# Fitting an antibody Fv to an Imm50 family immunity protein

This site posed a mixed chemical problem: its strands set acidic side chains beside hydrophobic ones, while its loops offered aromatic rings, lysines and backbone polar groups. A binder had to cover the nonpolar surface without stranding the charges next to it. The target was an Imm50 family immunity protein from Clostridium tertium, possibly a single domain of it. All structures and binding effects described here were computed, not measured.

Target sequence: MKEIKGYKEIEQLFGYFPTFHDDIIEKIEICNDKLFMIIRMETKPKTISSVVRIEFTLENVFEIRLEGNGYLTESIIFEIEIKTYDFYTQIIVDSTTGLSGNIKAEKVKIKVLY

Starting Fv: VH: DVQLQESGPGLVKPSQSLSLTCSVTGYSITLIPILNWIRQFPGNKLEWMGYIVVGDKTYYNPSLKNRVSITRDTSKNQFFLKLNSVTAEDTARYYCTRKLRNKYYWGQGTLVTVSA VL: DIVMTQSQKFMSTSVGDRVSITCKASQNVYINLAWYQQKPGQSPKLLIYSASNRHTGVPDRFTGSGSGTDFTLTINNMKSEDLADYFCQQDGKRPPTFGAGTKLELK

Predicted structure:
Amino acid sequence: MKEIKGYKEIEQLFGYFPTFHDDIIEKIEICNDKLFMIIRMETKPKTISSVVRIEFTLENVFEIRLEGNGYLTESIIFEIEIKTYDFYTQIIVDSTTGLSGNIKAEKVKIKVLY
Amino acid sequence: DVQLQESGPGLVKPSQSLSLTCSVTGYSITLIPILNWIRQFPGNKLEWMGYIVVGDKTYYNPSLKNRVSITRDTSKNQFFLKLNSVTAEDTARYYCTRKLRNKYYWGQGTLVTVSA
Amino acid sequence: DIVMTQSQKFMSTSVGDRVSITCKASQNVYINLAWYQQKPGQSPKLLIYSASNRHTGVPDRFTGSGSGTDFTLTINNMKSEDLADYFCQQDGKRPPTFGAGTKLELK
């Protein structure tokens, strides 16, 4: 089972790992086999009001299947699901509008951007 | 500020189609990410019927068994509800709403009675 | 579908009281819960979003708490204009679903 660096830190901060419902995909950047996804936190408890953004860093990306629906300036997340397999991790993005799809990478890191 | 107003026939016969219009003023519906229809039955039970998003993708409540369709006309700043094969159980107050971020904003509602 | 249960259909209260209305989800909805107020002849009005955040213009006597499956709306120092129906709603899973409502009445 792959360990996702930063997952436990976020889980401890929120008291659960968020689904990012109604948060915004602010940026996706692809450079060679790395993918950076920045989520702007719009829907969160008041107790964590200092959390502004979450950054996903995907390394050794070997599959990207993303489609857009509507204007990409309003990429509103319905749910993000993280599935961990023995040799890779799959990020499933289900958006209400904007970018949705699947990304597969060998390594995933997550951190808070304050 | 943004206003939503429902309109349409107040009485519809069983087995026919119910058609409603939501007129939006104060903001372009091309910029409102999520536009919903919600109904309230006698006895106050609320049911989400579906929504249409900026790219014209639609999501419907499975409980409506494909009887529902939601469309929009951006040139008129309106969006529409069609509900097919109505019965007396479809008698309700119908609201159009918009969702901006995680907040729902509601129209005044229009009563539709399904009766022979 | 996620069933939202408001076990109290009616609550008798008095002006000045502290009132607590509960809502239980059949599955984890995290913080994706809203509270609405509805007065006779009016559309529902948003009070609380994301379980605990007051909507603009909502008096601070209204507070929301809870996460996961158990949620509470609390009205401190209840006023006569607070007599209404109160609904919870989850929108974290499709389809969004509502509780059956709790009606506040004067004793």

Numbering runs sequentially along each chain rather than by an antibody scheme. Binder residues are marked heavy-chain or light-chain, and numbered residues without that mark belong to the target. Each candidate was built on the baseline, the best design up to that point, and its changes were carried forward only if it ranked higher.

## Around target His21 and Asp22

Heavy-chain K99Y/light-chain G92E was predicted to be highly detrimental to binding relative to the starting baseline. The lysine had formed a salt bridge with Asp22, and the glycine had grazed His21 and Phe78. The candidate had no reliable pose, but removing a positive charge and adding a negative one plausibly suited this acidic surface poorly.

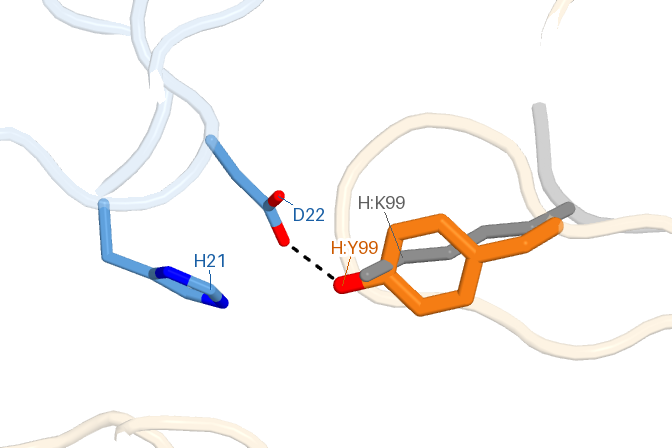
Heavy-chain K99Y is shown with target His21 and Asp22, the old side chain in gray, the new one in orange and target residues in blue. Dashes in these pictures mark polar contacts in a single prediction; the text goes by what most predictions agree on, which may be fewer bonds.

The prediction for heavy-chain K57S with light-chain N32T/S52Y placed it below the baseline. The lysine had rested against Asn69 and the asparagine against His21, while the serine had just reached Lys46. The new complex was too uncertain to show which change was responsible.

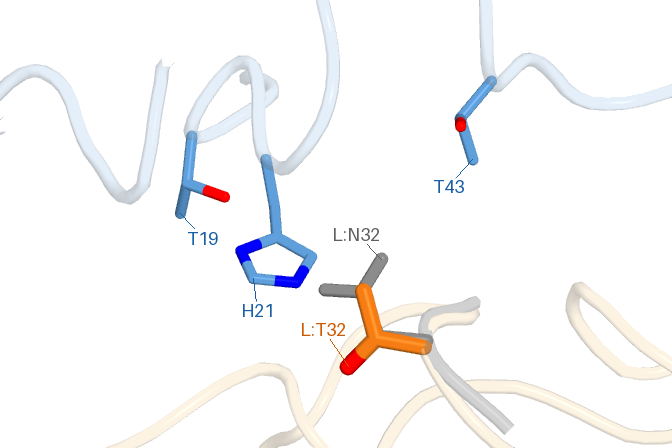
Light-chain N32T is shown with target Thr19, His21 and Thr43.

Light-chain Y30W/N32D appeared detrimental to predicted binding. In CDR-L1, the tyrosine had covered Tyr16 and Thr19, and the asparagine had met His21. A bulkier ring or an acid near Asp22 may have been unwelcome, though no dependable pose supported either idea.

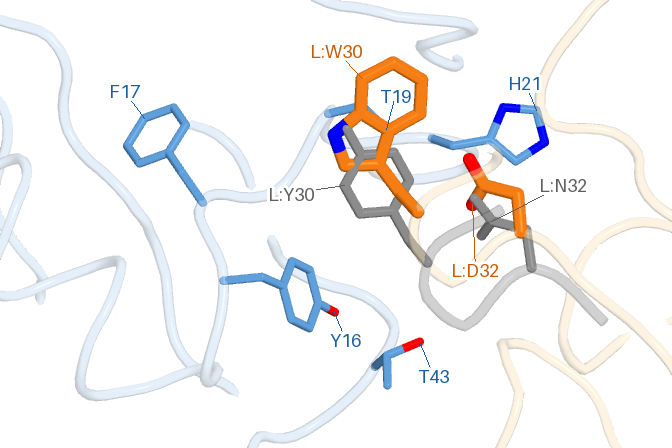
Light-chain Y30W/N32D is shown with target Tyr16, Thr19, His21 and Thr43.

Light-chain Y30I/R94G was expected to bind far less well than the baseline. It removed the ring lying on Tyr16 and Thr19, along with an arginine that lay against Phe78 and paired with Asp94. The pose was unresolved, but losing two separate footholds could explain the drop.

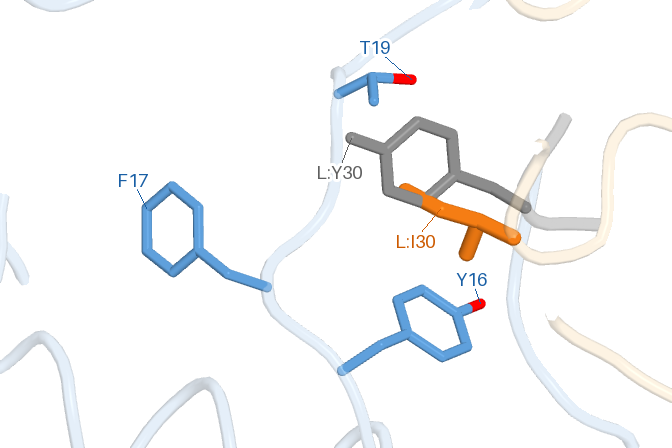
Light-chain Y30I is shown with target Tyr16, Phe17 and Thr19.

## The target loop from Glu42 to Lys46

Modelling placed light-chain I31L/N32Y/S52Y above the baseline, and all three changes were carried forward. The leucine kept the isoleucine's contacts with Thr43 and Lys44 but lost Pro45. Light-chain Tyr32 still packed against His21, and now also hydrogen-bonded to its backbone and reached Thr43. Where serine had only brushed Lys46, light-chain Tyr52 lay on Pro45 and Lys46 and bonded to the backbone from Lys44 to Lys46. Elsewhere, heavy-chain Arg101 gained a salt bridge with Glu42. Tyrosine probably suited these loops by combining a broad packing face with a far-reaching hydroxyl.

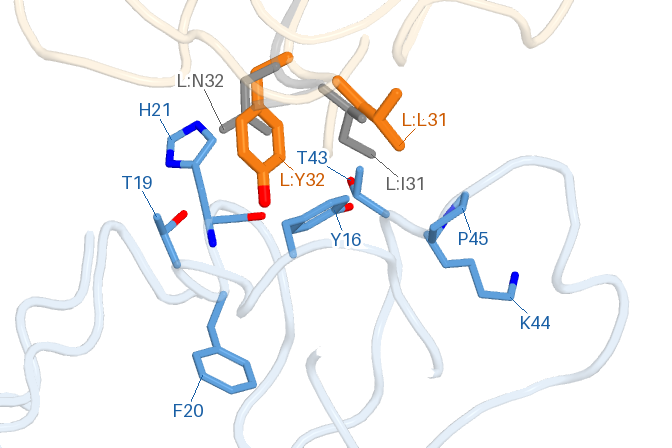
Light-chain I31L/N32Y is shown with target His21, Thr43, Lys44 and Pro45.

Heavy-chain I32V/N102R appeared beneficial to modelled binding and became the baseline. Neither isoleucine nor valine held a steady target contact. The arginine, in CDR-H3, kept the asparagine's hydrogen bond to Thr43, added one to the His21 backbone, and packed against Asp22 and Glu42. Light-chain Asn28 also gained a bond to Tyr16, although heavy-chain Arg101 lost Glu42. A long cation between two acids was the likelier source of the gain, but it was not tested alone.

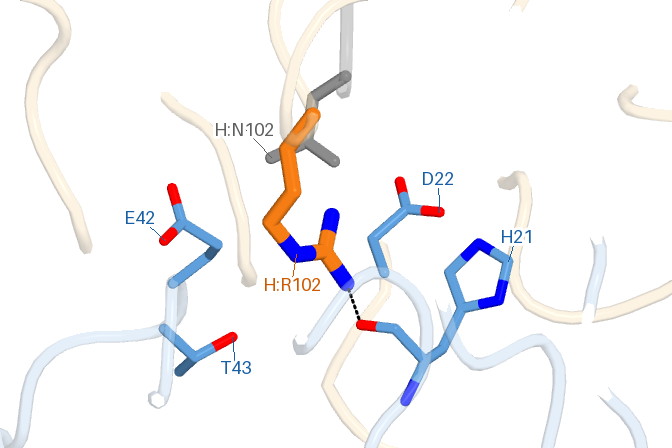
Heavy-chain N102R is shown with target His21, Asp22, Glu42 and Thr43.

Light-chain N53Y/K93Y was predicted to weaken binding relative to this baseline. The asparagine had packed against Lys44 and bonded to its backbone, whereas its replacement found no lasting contact. The other tyrosine traded the lysine's salt bridge with Glu79 for a glancing touch on Phe78. Both rings thus displaced a polar interaction and seemed to return little.

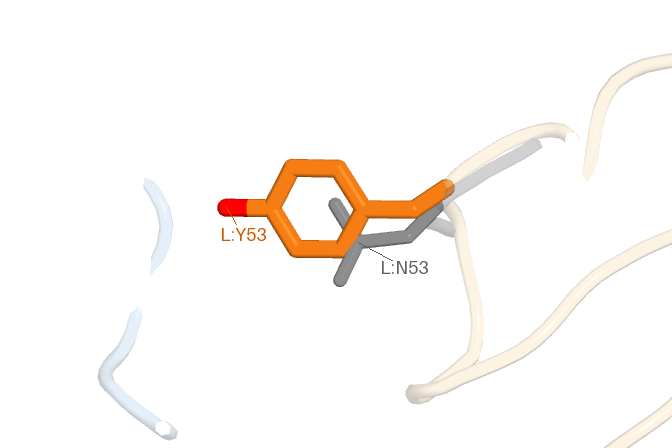
Light-chain N53Y is shown with the old binder laid onto the new pose and no target residue near enough to draw.

## The strand surface and its neighbouring loops

The calculation put heavy-chain Y51W/light-chain D91Y far below the baseline. The tryptophan met Phe78, where the old tyrosine had met Thr96. Light-chain Tyr91 stayed against His21 but lost the backbone hydrogen bond made there before. The pose shifted, breaking heavy-chain contacts with Ile76 and Tyr71 while forming others. Removing an acid from beside Asp22 evidently did not compensate.

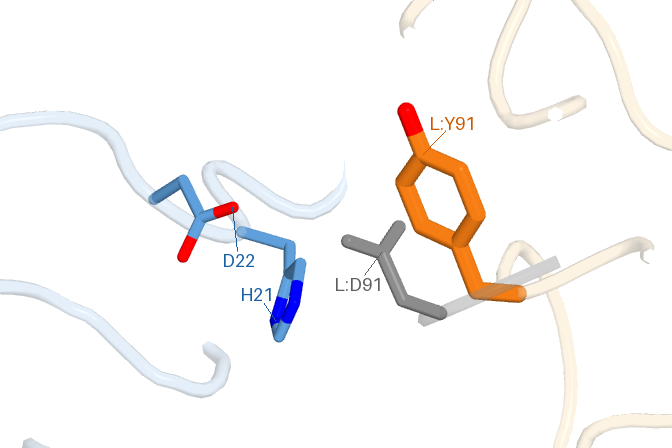
Light-chain D91Y is shown with target His21 and Asp22.

Heavy-chain V54L/light-chain R94Q appeared severely detrimental to predicted binding. The valine had sat against Tyr71 and the arginine against Phe78, and no trustworthy pose remained. Both replacements of light-chain Arg94 had now accompanied large losses, suggesting that it mattered, though each came with another change.

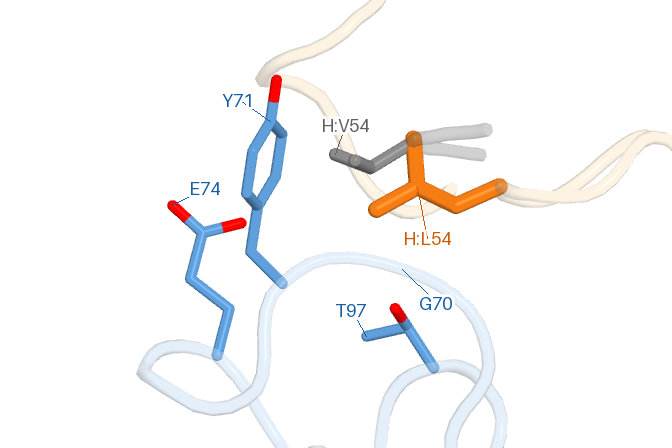
Heavy-chain V54L is shown with target Gly70, Tyr71, Glu74 and Thr97.

Heavy-chain P33L with light-chain L31P/Y52S was expected to bind much more weakly than the baseline. The new leucine still met Ile76, and the new proline still met Tyr16. The serine, however, lost the tyrosine's packing on Pro45 and Lys46 and its bonds to the Phe14 and Lys44 backbone. That was the most visible cost, although proline may also have strained CDR-L1.

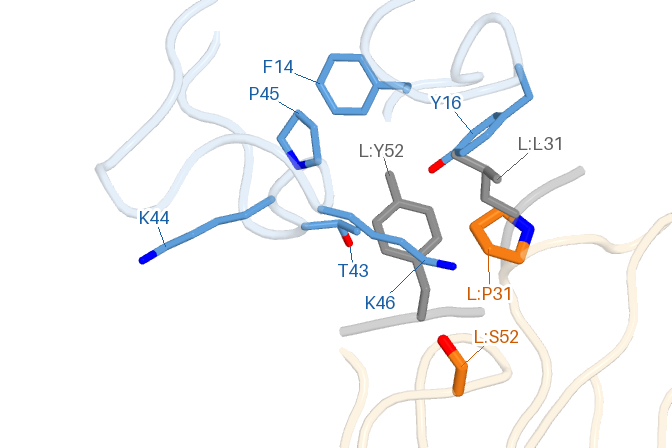
Light-chain L31P/Y52S is shown with target Phe14, Tyr16, Lys44, Pro45 and Lys46.

Modelling ranked heavy-chain Y51R/K99G far beneath the baseline. The arginine scarcely reached Thr96, where tyrosine had packed, and glycine gave up the salt bridge to Asp22. Heavy-chain Pro33 also came away from Ile76. Net charge was unchanged, so the placement of a cation seemed to matter more than the total.

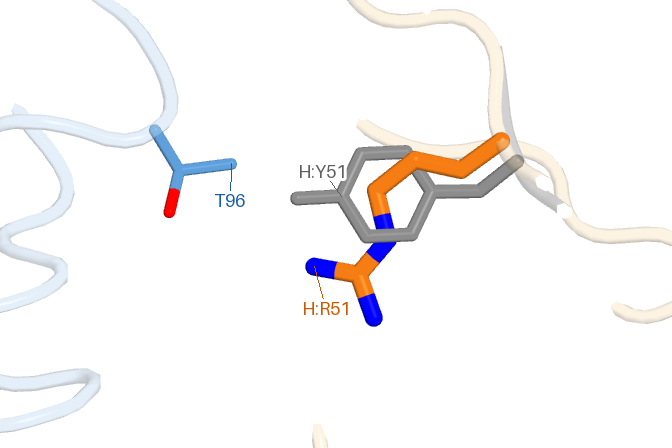
Heavy-chain Y51R is shown with target Thr96.

## The CDR-L1 and CDR-L2 contacts

Light-chain Y30H/N53R appeared unfavorable for computed binding. Histidine kept the contact with Tyr16 but not Thr19. Arginine surrendered the asparagine's hold on Lys44 and only skimmed Glu42. As with the tyrosine tried there, a larger side chain seemed unable to reproduce the short amide's backbone bond.

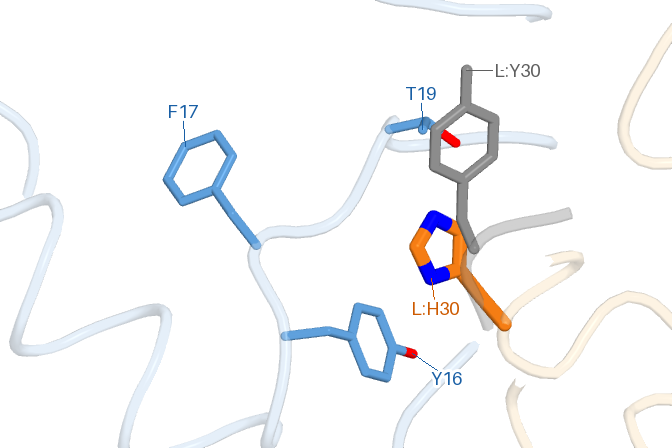
Light-chain Y30H is shown with target Tyr16, Phe17 and Thr19.

Light-chain Y32N/Y52S was predicted to be strongly detrimental relative to the baseline. Asparagine still touched His21 but lost the backbone bonds to Thr19, Phe20 and His21, and serine retained only a faint contact with Lys46. Because this restored two starting residues while leaving light-chain Leu31 in place, it showed the modelled value of the tyrosines as a pair, without separating them.

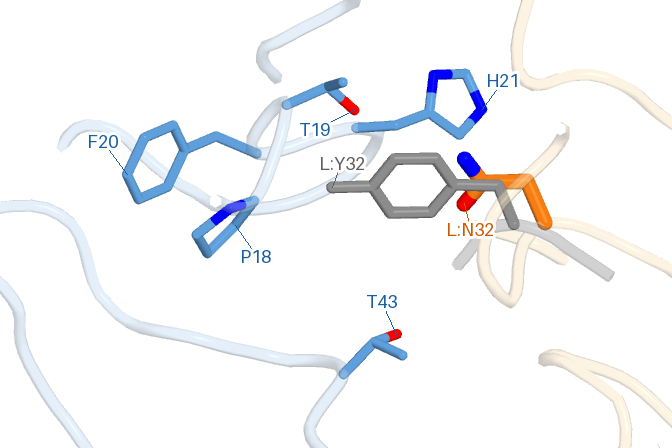
Light-chain Y32N is shown with target Thr19, Phe20, His21 and Thr43.

## The patch at target Tyr71 and Ile76

The prediction for heavy-chain P33V/V54P placed it above the baseline, and both changes were kept. Heavy-chain Val33 lost the old proline's contact with Ile76, but its heavy-chain neighbours Val32 and Ile34 both took that contact up. Heavy-chain Pro54 maintained the packing on Tyr71, and light-chain Tyr49 gained a bond to the Glu42 backbone. The benefit was probably indirect, since removing or adding a proline alters the shapes a loop can adopt.

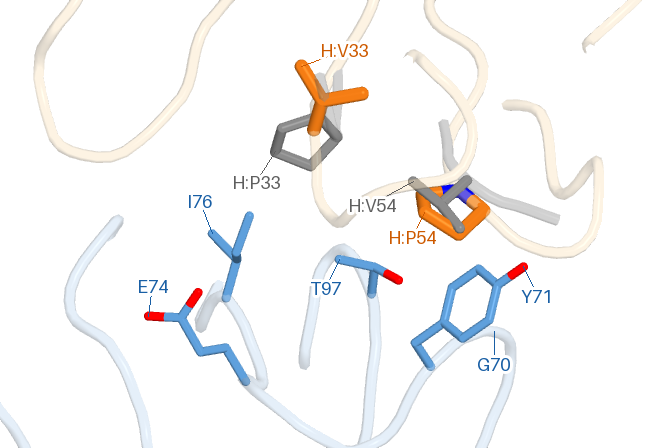
Heavy-chain P33V/V54P is shown with target Tyr71, Glu74, Ile76 and Thr97.

## CDR-L3 between target His21 and Phe78

Heavy-chain Y51R/light-chain G92P appeared very damaging to predicted binding. The arginine lost the tyrosine's contact with Thr96. Proline pressed against His21, whereas glycine had only skirted Phe78 and Glu79, and the adjacent light-chain Asp91 lost its backbone bond to His21. Either the missing ring or the constrained backbone could have been responsible.

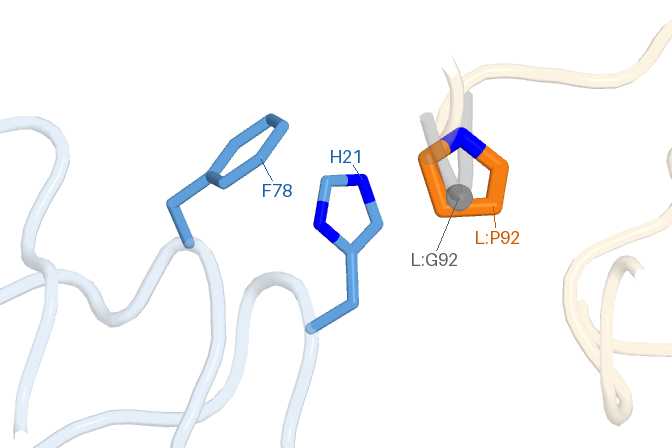
Light-chain G92P is shown with target His21 and Phe78.

Light-chain G92Y/K93R was expected to bind far more poorly than the baseline. Both old residues had made only marginal contact, whereas the tyrosine packed against Thr19 and His21 and the arginine paired with Glu79. However, light-chain Asn28 lost its bond to Tyr16, light-chain Tyr32 lost its bond to Thr19, and heavy-chain Arg102 switched its salt bridge from Asp22 to Asp23. The added bulk apparently disturbed established contacts.

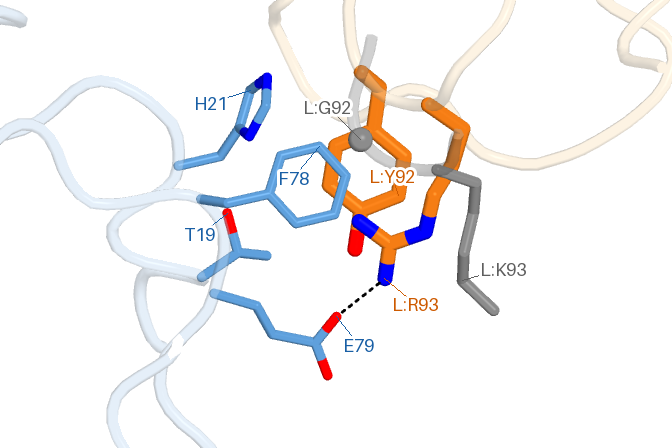
Light-chain G92Y/K93R is shown with target Thr19, His21, Phe78 and Glu79.

Modelling put light-chain N53S/G92R far below the baseline. Serine lost the asparagine's grip on Lys44. Unlike glycine, the arginine packed against His21, made a backbone bond with it and paired with Glu79. Yet the same bonds to Tyr16 and Thr19 disappeared and heavy-chain Arg102 again moved to Asp23, pointing to crowding near His21 as a shared cause.

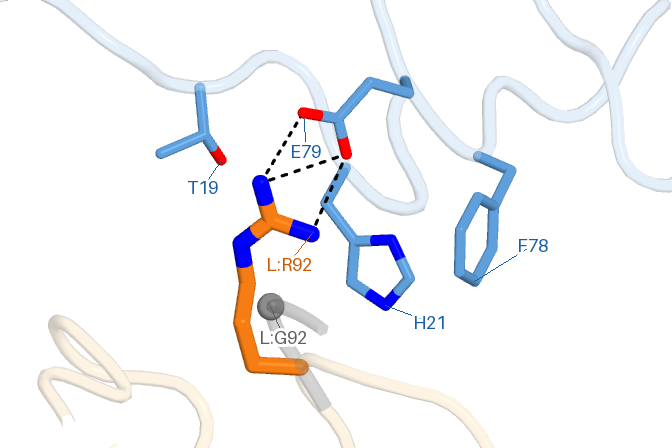
Light-chain G92R is shown with target Thr19, His21, Phe78 and Glu79.

## The whole interface

The best design combined heavy-chain I32V/P33V/V54P/N102R with light-chain I31L/N32Y/S52Y. It was predicted to bind far better than the start, and its interface was modelled with confidence.

Final Fv: VH: DVQLQESGPGLVKPSQSLSLTCSVTGYSITLVVILNWIRQFPGNKLEWMGYIVPGDKTYYNPSLKNRVSITRDTSKNQFFLKLNSVTAEDTARYYCTRKLRRKYYWGQGTLVTVSA VL: DIVMTQSQKFMSTSVGDRVSITCKASQNVYLYLAWYQQKPGQSPKLLIYSAYNRHTGVPDRFTGSGSGTDFTLTINNMKSEDLADYFCQQDGKRPPTFGAGTKLELK

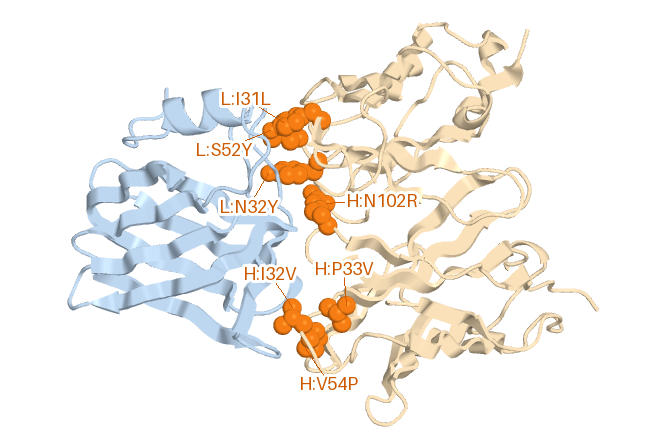
The final complex is shown with the target in pale blue, the binder in pale orange and side chains that differ from the start as orange spheres.

Along the target's loops, the predictions favored side chains that could both pack and hydrogen-bond to backbone: light-chain Tyr32 at Thr19 to His21, light-chain Tyr52 at Phe14 and Lys44 to Lys46, and the compact light-chain Asn53 at Lys44. Light-chain Tyr30 supplied a ring over Tyr16 and Thr19.

At the acids they favored long, well-placed cations, with heavy-chain Lys99 and heavy-chain Arg102 at Asp22, heavy-chain Arg101 at Glu74, and light-chain Arg94 across Phe78 to Asp94. The remaining surface suited compact nonpolar residues and a tyrosine, with heavy-chain Val32 and heavy-chain Ile34 on Ile76, heavy-chain Pro54 on Tyr71, and heavy-chain Tyr51 on Thr96.

The predictions disfavored candidates that gave up the Asp22 salt bridge, the Thr96 packing or the light-chain bonds to loop backbone. They also favored leaving light-chain Gly92 alone, since every replacement accompanied a large predicted loss, even when it added contacts. Because changes always came in groups, these preferences for individual positions remained inferences.